# Editing a nanobody against an Asp23/Gls24 family protein

The target was an Asp23/Gls24 family envelope stress response protein from Microbacterium.

Target sequence: MDAASLPGTVTIAARAYQRIAQAVLAEELRVPPREVRARVRDERGALGLELESGIPDDDASVAIRATDARARTAERTAELTGARVANARLRITHLVSTPHRRLS

Starting nanobody, numbered sequentially along the chain: QVQLVESGGGLVQTGGSLRLSCAASGRTIKGYTMGWFRQAPGKEREFVSSILWDDEITFYANSVKGRFTISRDNAKNTVYLQMNSLKAEDTAVYYCAALTNTLGDPRNPSNYDYWGQGTQVTVSS

Here is the predicted structure of the unmutated complex.
Amino acid sequence: MDAASLPGTVTIAARAYQRIAQAVLAEELRVPPREVRARVRDERGALGLELESGIPDDDASVAIRATDARARTAERTAELTGARVANARLRITHLVSTPHRRLS
Amino acid sequence: QVQLVESGGGLVQTGGSLRLSCAASGRTIKGYTMGWFRQAPGKEREFVSSILWDDEITFYANSVKGRFTISRDNAKNTVYLQMNSLKAEDTAVYYCAALTNTLGDPRNPSNYDYWGQGTQVTVSS
Repeated sequence: MDAASLPGTVTIAARAYQRIAQAVLAEELRVPPREVRARVRDERGALGLELESGIPDDDASVAIRATDARARTAERTAELTGARVANARLRITHLVSTPHRRLS
Repeated sequence: QVQLVESGGGLVQTGGSLRLSCAASGRTIKGYTMGWFRQAPGKEREFVSSILWDDEITFYANSVKGRFTISRDNAKNTVYLQMNSLKAEDTAVYYCAALTNTLGDPRNPSNYDYWGQGTQVTVSS
């Protein structure tokens, strides 16, 4: 099913970067990956990250948590990909409740 | 000492758009967290959106997710709220506010130090 040699190899790399950034931010904010959307842009040969996520509603300072999560996501994405990350912007769009057990 | 003046409110039909502006004077708002709040008649003032001091982090109430966008132009000392896909429930007086203590929760109106006088937004069917 997998075709290795396609004209879209640059597209494959971008999708991989987006999945890495999504996973890292989800870990840093402690939300399921489905609560995170990540897009990458070319910034003069570096990555620009455009991030959207929910954030857990807890007693910690949300401003500090969001600031730390953005910074660590940019740092860890660069480490994991080997690409330079020039900037990252984060939109917090909702509060994420702790998942509840479903009725069986 | 910061004075905040909102503008851009008005009457608009459901599905329409408005852009609110908040012009600041007295001090630069660069480095401050800025927020938009709204209050409908008979309700408490509620959080709409905020942009943190670094312009890299923004917060939105769930009710405006995907429809509203906050931005800042530091050269003009102005904050904007672009409101798209407006609904009747968005009818309220909209207030701009500035938060100088960046450790405070940007969604909590009690943390904000300076407030504008408000601009009315009315969404009709």

Every structure and binding outcome here is a computed prediction, with no experimental measurement behind it.

## 1. R to F at position 107

Changing R to F at position 107 appeared, in the prediction, to improve binding greatly. In the binder's CDR3 loop, R107 had rested against the target's V62. F107 kept that contact and also reached the target's L95. Both are hydrophobic, so an aromatic ring plausibly suited them better than a charged arginine. This variant became the incumbent, the design to beat.

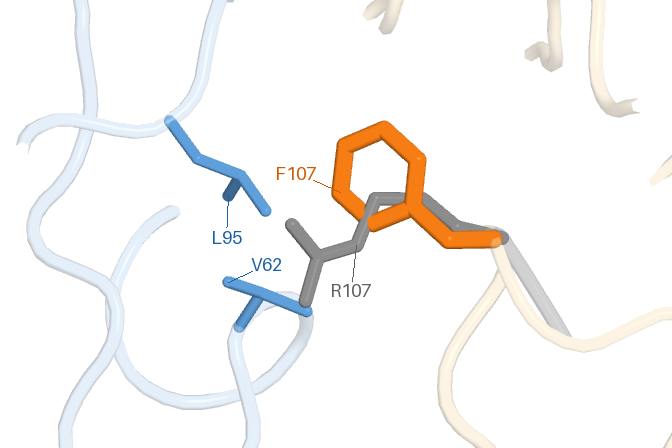
R to F at position 107 beside target V62 and L95, with the old side chain gray, the new one orange and target residues blue. Each close-up shows one of several predicted models, with close polar atoms joined by dashes; the text goes by what most predictions agree on, which may be fewer bonds.

## 2. T to N at position 58

For T to N at position 58, in CDR2, the computed verdict was strongly destabilizing for binding. Both residues made backbone hydrogen bonds to L90 and I92 in a target strand, so the contacts did not explain the loss. One possibility is that asparagine is less comfortable in an extended strand conformation. T58 stayed.

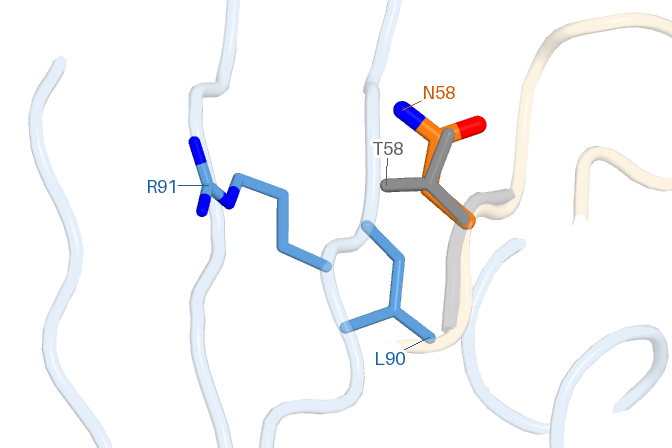
T to N at position 58, with target L90 and R91.

## 3. P to S at position 106

Replacing P with S at position 106 was predicted to make the binder much less potent. This CDR3 proline only grazed the target's V62 and A63, and serine made no lasting contact. The binder's L103 also lost its hold on target S61 and I64, although its F59, Y60 and N62 gained contacts. Proline restricts the backbone, so it may have mattered mainly by shaping the loop. It was retained.

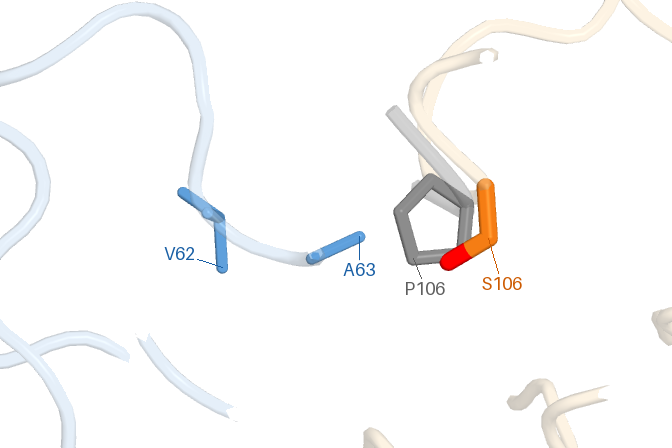
P to S at position 106, with target V62 and A63.

## 4. F to Q at position 59

The binder bearing F to Q at position 59 fell far short of the incumbent in predicted binding. In CDR2, F59 had nestled against the target's V62 and I92. With glutamine, the binder could not be placed reliably, so its new contacts were unknown. A polar amide was probably a poor substitute for a ring between hydrophobic side chains, and F59 remained.

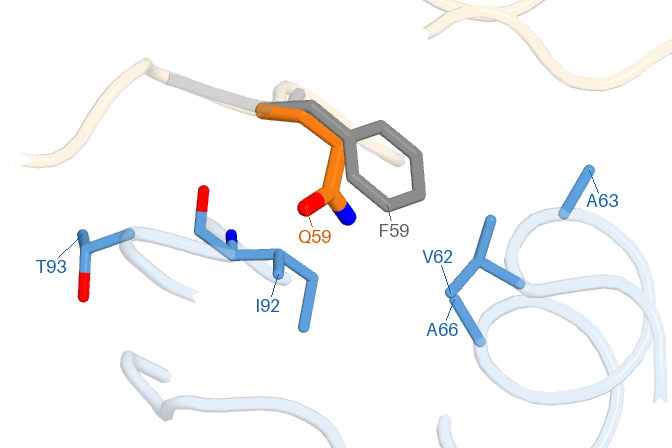
F to Q at position 59, overlaid on the incumbent's pose, with target V62, A63, A66 and I92.

## 5. L to I at position 103, P to Y at position 106

In the modelled complex, the variant with L to I at position 103 and P to Y at position 106 bound far less favorably than the incumbent. The binder's L103 had touched target I64 and hydrogen-bonded through its backbone to S61, while P106 brushed target V62 and A63. No dependable pose emerged for the variant. Losing proline may again have unsettled CDR3, but the edits could not be separated. Neither was kept.

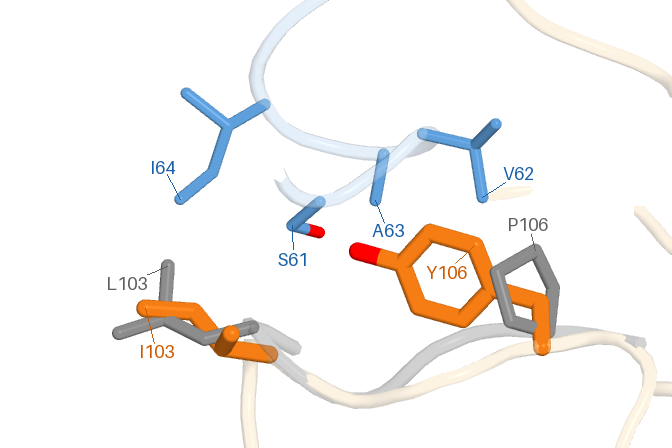
L to I at position 103 and P to Y at position 106, overlaid on the incumbent's pose, with target S61, V62, A63 and I64.

## 6. E to L at position 56, I to V at position 57

With E to L at position 56 and I to V at position 57, binding was expected to rise. Like the glutamate before it, L56 lay against target R70 and paired its backbone with L90, but it also reached R89. The smaller V57 kept target R70 while giving up A66 and T67. Next door, the binder's D55 gained a backbone hydrogen bond to target R89.

Arginine has a hydrocarbon stem that leucine can lean on, which may have helped, though neither edit was tested alone. Both entered the incumbent.

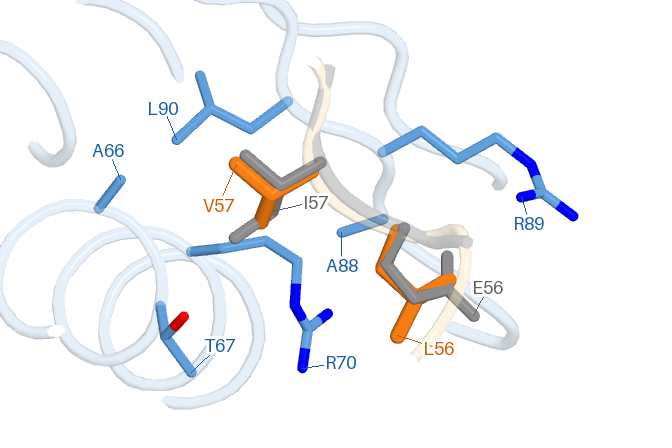
E to L at position 56 and I to V at position 57, with target A66, T67, R70, R89 and L90.

## 7. D to W at position 55, L to A at position 56, F to L at position 59

Together, D to W at position 55, L to A at position 56 and F to L at position 59 appeared to impair predicted binding severely. W55 merely skimmed target R89, losing the backbone hydrogen bond. A56 kept target R70 and L90 but no longer reached R89, and L59 held target I92 while losing V62 and A66. The binder's D54 gained a salt bridge to target R70, which apparently could not offset the thinner packing across CDR2. All three edits were dropped.

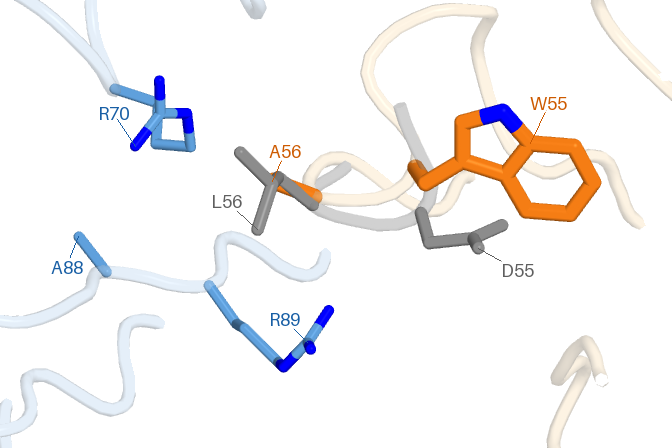
L to A at position 56 and D to W at position 55, with target R70, A88 and R89.

## 8. L to R at position 52, F to W at position 59, F to L at position 107

The computed verdict on L to R at position 52, F to W at position 59 and F to L at position 107 was heavily destabilizing. The original residues had covered a hydrophobic patch on the target: L52 on A63, F59 on V62, A66 and I92, and F107 on V62 and L95. The variant's placement was too uncertain to read. Added charge and bulk may have disrupted that fit, but no single edit could be blamed. The incumbent stood.

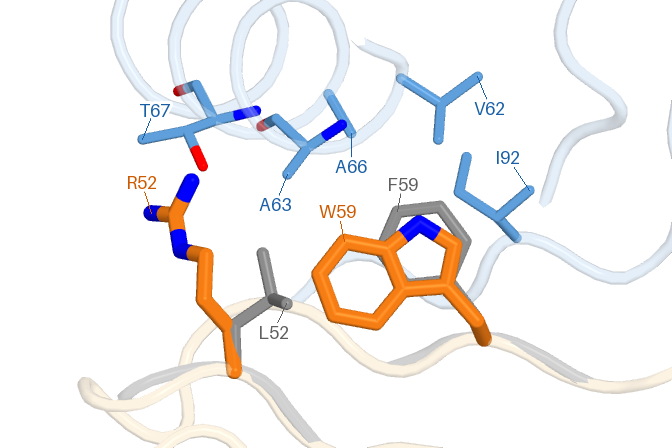
F to W at position 59 and L to R at position 52, overlaid on the incumbent's pose, with target V62, A63, A66, T67 and I92.

## 9. L to D at position 103

Changing L to D at position 103 left the binder's predicted potency about the same. In this incumbent, L103 made only glancing contact with target S61 and I64. D103 just brushed I64, and the binder's F59 lost contact with target A66. Tolerance of so different a side chain suggested that the leucine contributed little. The edit was not adopted here.

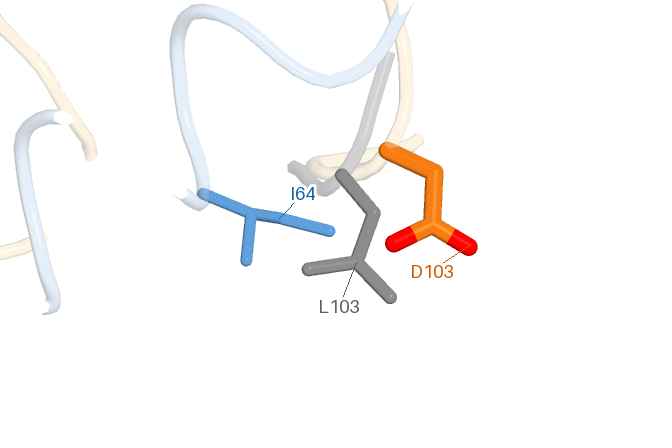
L to D at position 103, with target I64.

## 10. T to M at position 58, F to W at position 59, D to V at position 105

The binder bearing T to M at position 58, F to W at position 59 and D to V at position 105 underperformed the incumbent in predicted binding. M58 kept the backbone bonds and added packing against target R89 and R91. W59 retained target V62 and I92 but traded A66 for I55. In CDR3, V105 settled against target V62, which aspartate had hardly reached. These mostly richer contacts did not explain the decline, and the variant was set aside.

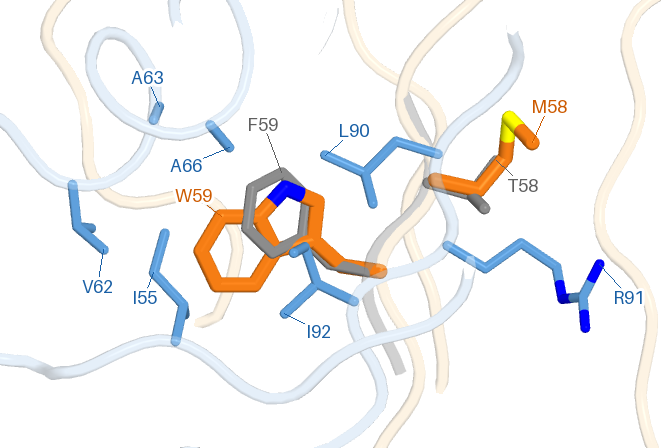
F to W at position 59 and T to M at position 58, with target I55, V62, A66, R91 and I92.

## 11. T to E at position 58, L to D at position 103, F to I at position 107

In the modelled complex, the variant with T to E at position 58, L to D at position 103 and F to I at position 107 bound more favorably than the incumbent. E58 preserved the backbone bonds, formed salt bridges with target R89 and R91, and lay along R91. D103 made a backbone hydrogen bond to target S61 and closer contact with I64. I107 lost target V62 and only grazed L95.

Aspartate at 103 had been neutral alone, and position 107 lost contact, so pairing glutamate with the arginines was a plausible source of the gain, though it was not isolated. All three edits were carried forward.

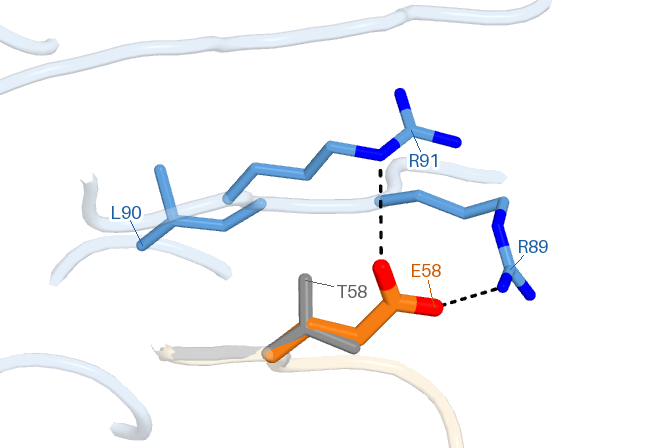
T to E at position 58, with target R89, L90 and R91.

## 12. V to L at position 57

For V to L at position 57, binding was expected to fall. Valine had rested on target R70, whereas leucine met A66, T67 and L90 instead. The binder's F59, N62 and K65 gained contacts, but its L52 left target A63 and its D103 left S61 and I64. Leucine branches farther from the backbone than valine or the original isoleucine, and that shape may have nudged the binder out of position. V57 stayed.

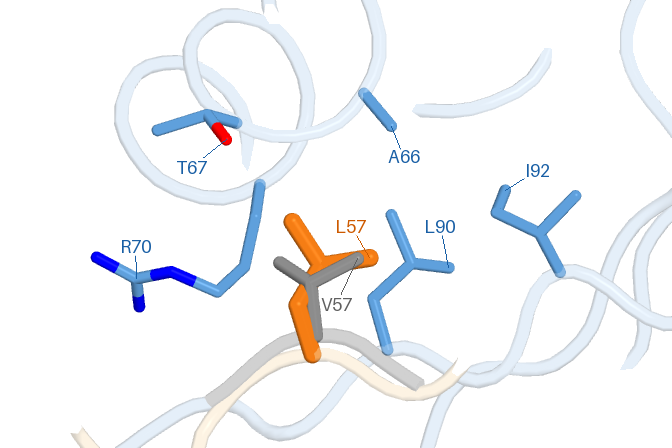
V to L at position 57, with target A66, T67, R70 and L90.

## 13. D to Y at position 54, F to Y at position 59

The combination of D to Y at position 54 and F to Y at position 59 appeared to weaken modelled binding sharply. In CDR2, D54 had only skirted target T67, while F59 sat among target V62, A66 and I92. No trustworthy pose was found for the variant. A hydroxyl may have been unwelcome in that hydrophobic spot, although the bulkier residue at 54 could also have been responsible. Neither edit was kept.

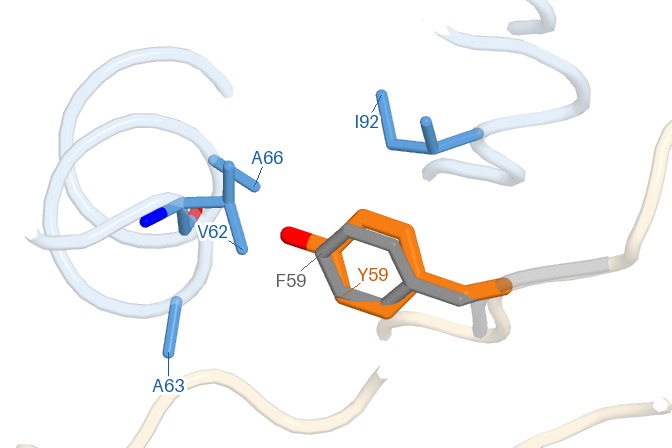
F to Y at position 59, overlaid on the incumbent's pose, with target V62, A63, A66 and I92.

## 14. E to W at position 58, F to Y at position 59

E to W at position 58 with F to Y at position 59 was predicted to be strongly destabilizing for binding. W58 kept the backbone bonds and lay against target R89 and R91, but could not form salt bridges. Y59 still touched target V62 and I92 and hydrogen-bonded to the V62 backbone, yet lost A66. In CDR3, D103 lost its bond to target S61, and P106 left target V62. Lost charge pairing and a shifted fit could both have contributed. The incumbent was unchanged.

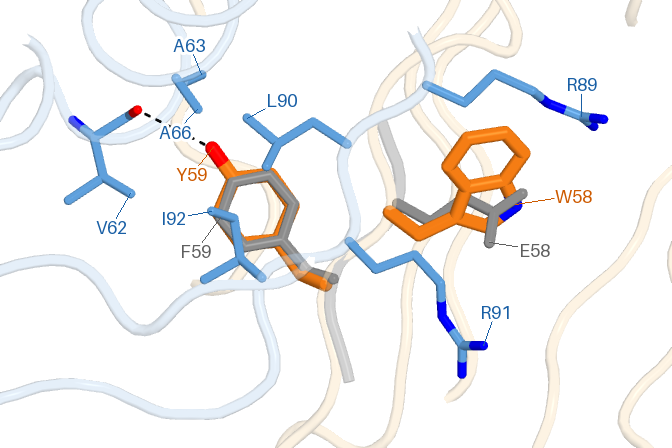
E to W at position 58 and F to Y at position 59, with target V62, A66, R89, R91 and I92.

## 15. F to W at position 59, G to D at position 104

F to W at position 59 with G to D at position 104 rendered the binder less potent in the prediction. W59 again exchanged target A66 for I55, while CDR3's D104 scarcely touched target A63, just as glycine had. The binder's V57 gained target T67, and D105 replaced P106 against target V62. The larger ring or the loss of flexible glycine may have shifted the loop. Both edits were discarded.

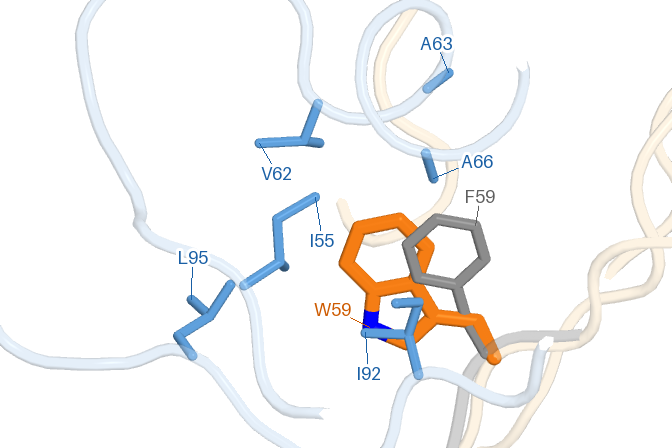
F to W at position 59, with target I55, V62, A66 and I92.

## 16. L to Y at position 52, L to F at position 56, I to T at position 107

The binder bearing L to Y at position 52, L to F at position 56 and I to T at position 107 trailed the incumbent badly in predicted binding. Y52 added target T67 to the existing A63 contact, and F56 kept leucine's contacts with target R70 and L90. T107 lost the light touch on target L95, and the binder's P106 came away from target V62. The larger CDR2 rings seemed to add little while CDR3 loosened, though their effects could not be disentangled. None of the edits was kept.

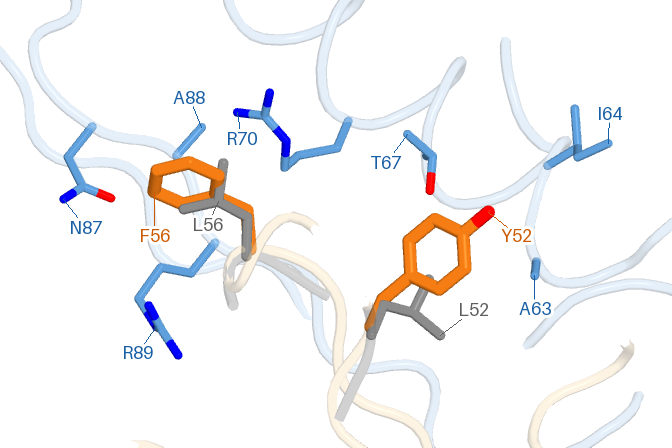
L to F at position 56 and L to Y at position 52, with target A63, T67, R70 and R89.

## The final design and what this target wants

Variant 11 was the best overall, with a confidently modelled interface and far better predicted binding than the start. It differed from the starting nanobody by E to L at position 56, I to V at position 57, T to E at position 58, L to D at position 103 and R to I at position 107.

Final sequence: QVQLVESGGGLVQTGGSLRLSCAASGRTIKGYTMGWFRQAPGKEREFVSSILWDDLVEFYANSVKGRFTISRDNAKNTVYLQMNSLKAEDTAVYYCAALTNTDGDPINPSNYDYWGQGTQVTVSS

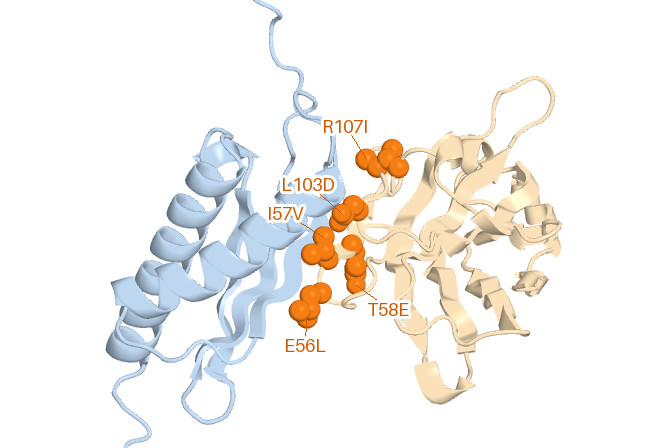
The whole final complex, with the target pale blue, the binder pale orange and side chains that differ from the start as orange spheres.

The predictions favored an interface built on CDR2 and the framework just after it. Binder positions 56, 58 and 60 paired their backbones with target L90 and I92, while Y60, N62 and K65 lay against target R91, H94 and T93, respectively. Near the target's arginines, the preferred combination was leucine at 56 and compact valine at 57 against R70, with glutamate at 58 bridging R89 and R91.

On the hydrophobic patch, the predictions favored phenylalanine at binder position 59 against target V62, A66 and I92. Every variant that replaced it fared worse, although only glutamine was tried alone. The best design also kept L52 against target A63. In CDR3, proline was preferred at 106 and a hydrophobic residue at 107, while 103 accepted either leucine or aspartate.

The clearest things to avoid, according to the predictions, were leucine at 57, asparagine at 58, glutamine at 59 and serine at 106. Variants that introduced bulky aromatics into CDR2 also consistently lost predicted binding, even when they touched more of the target.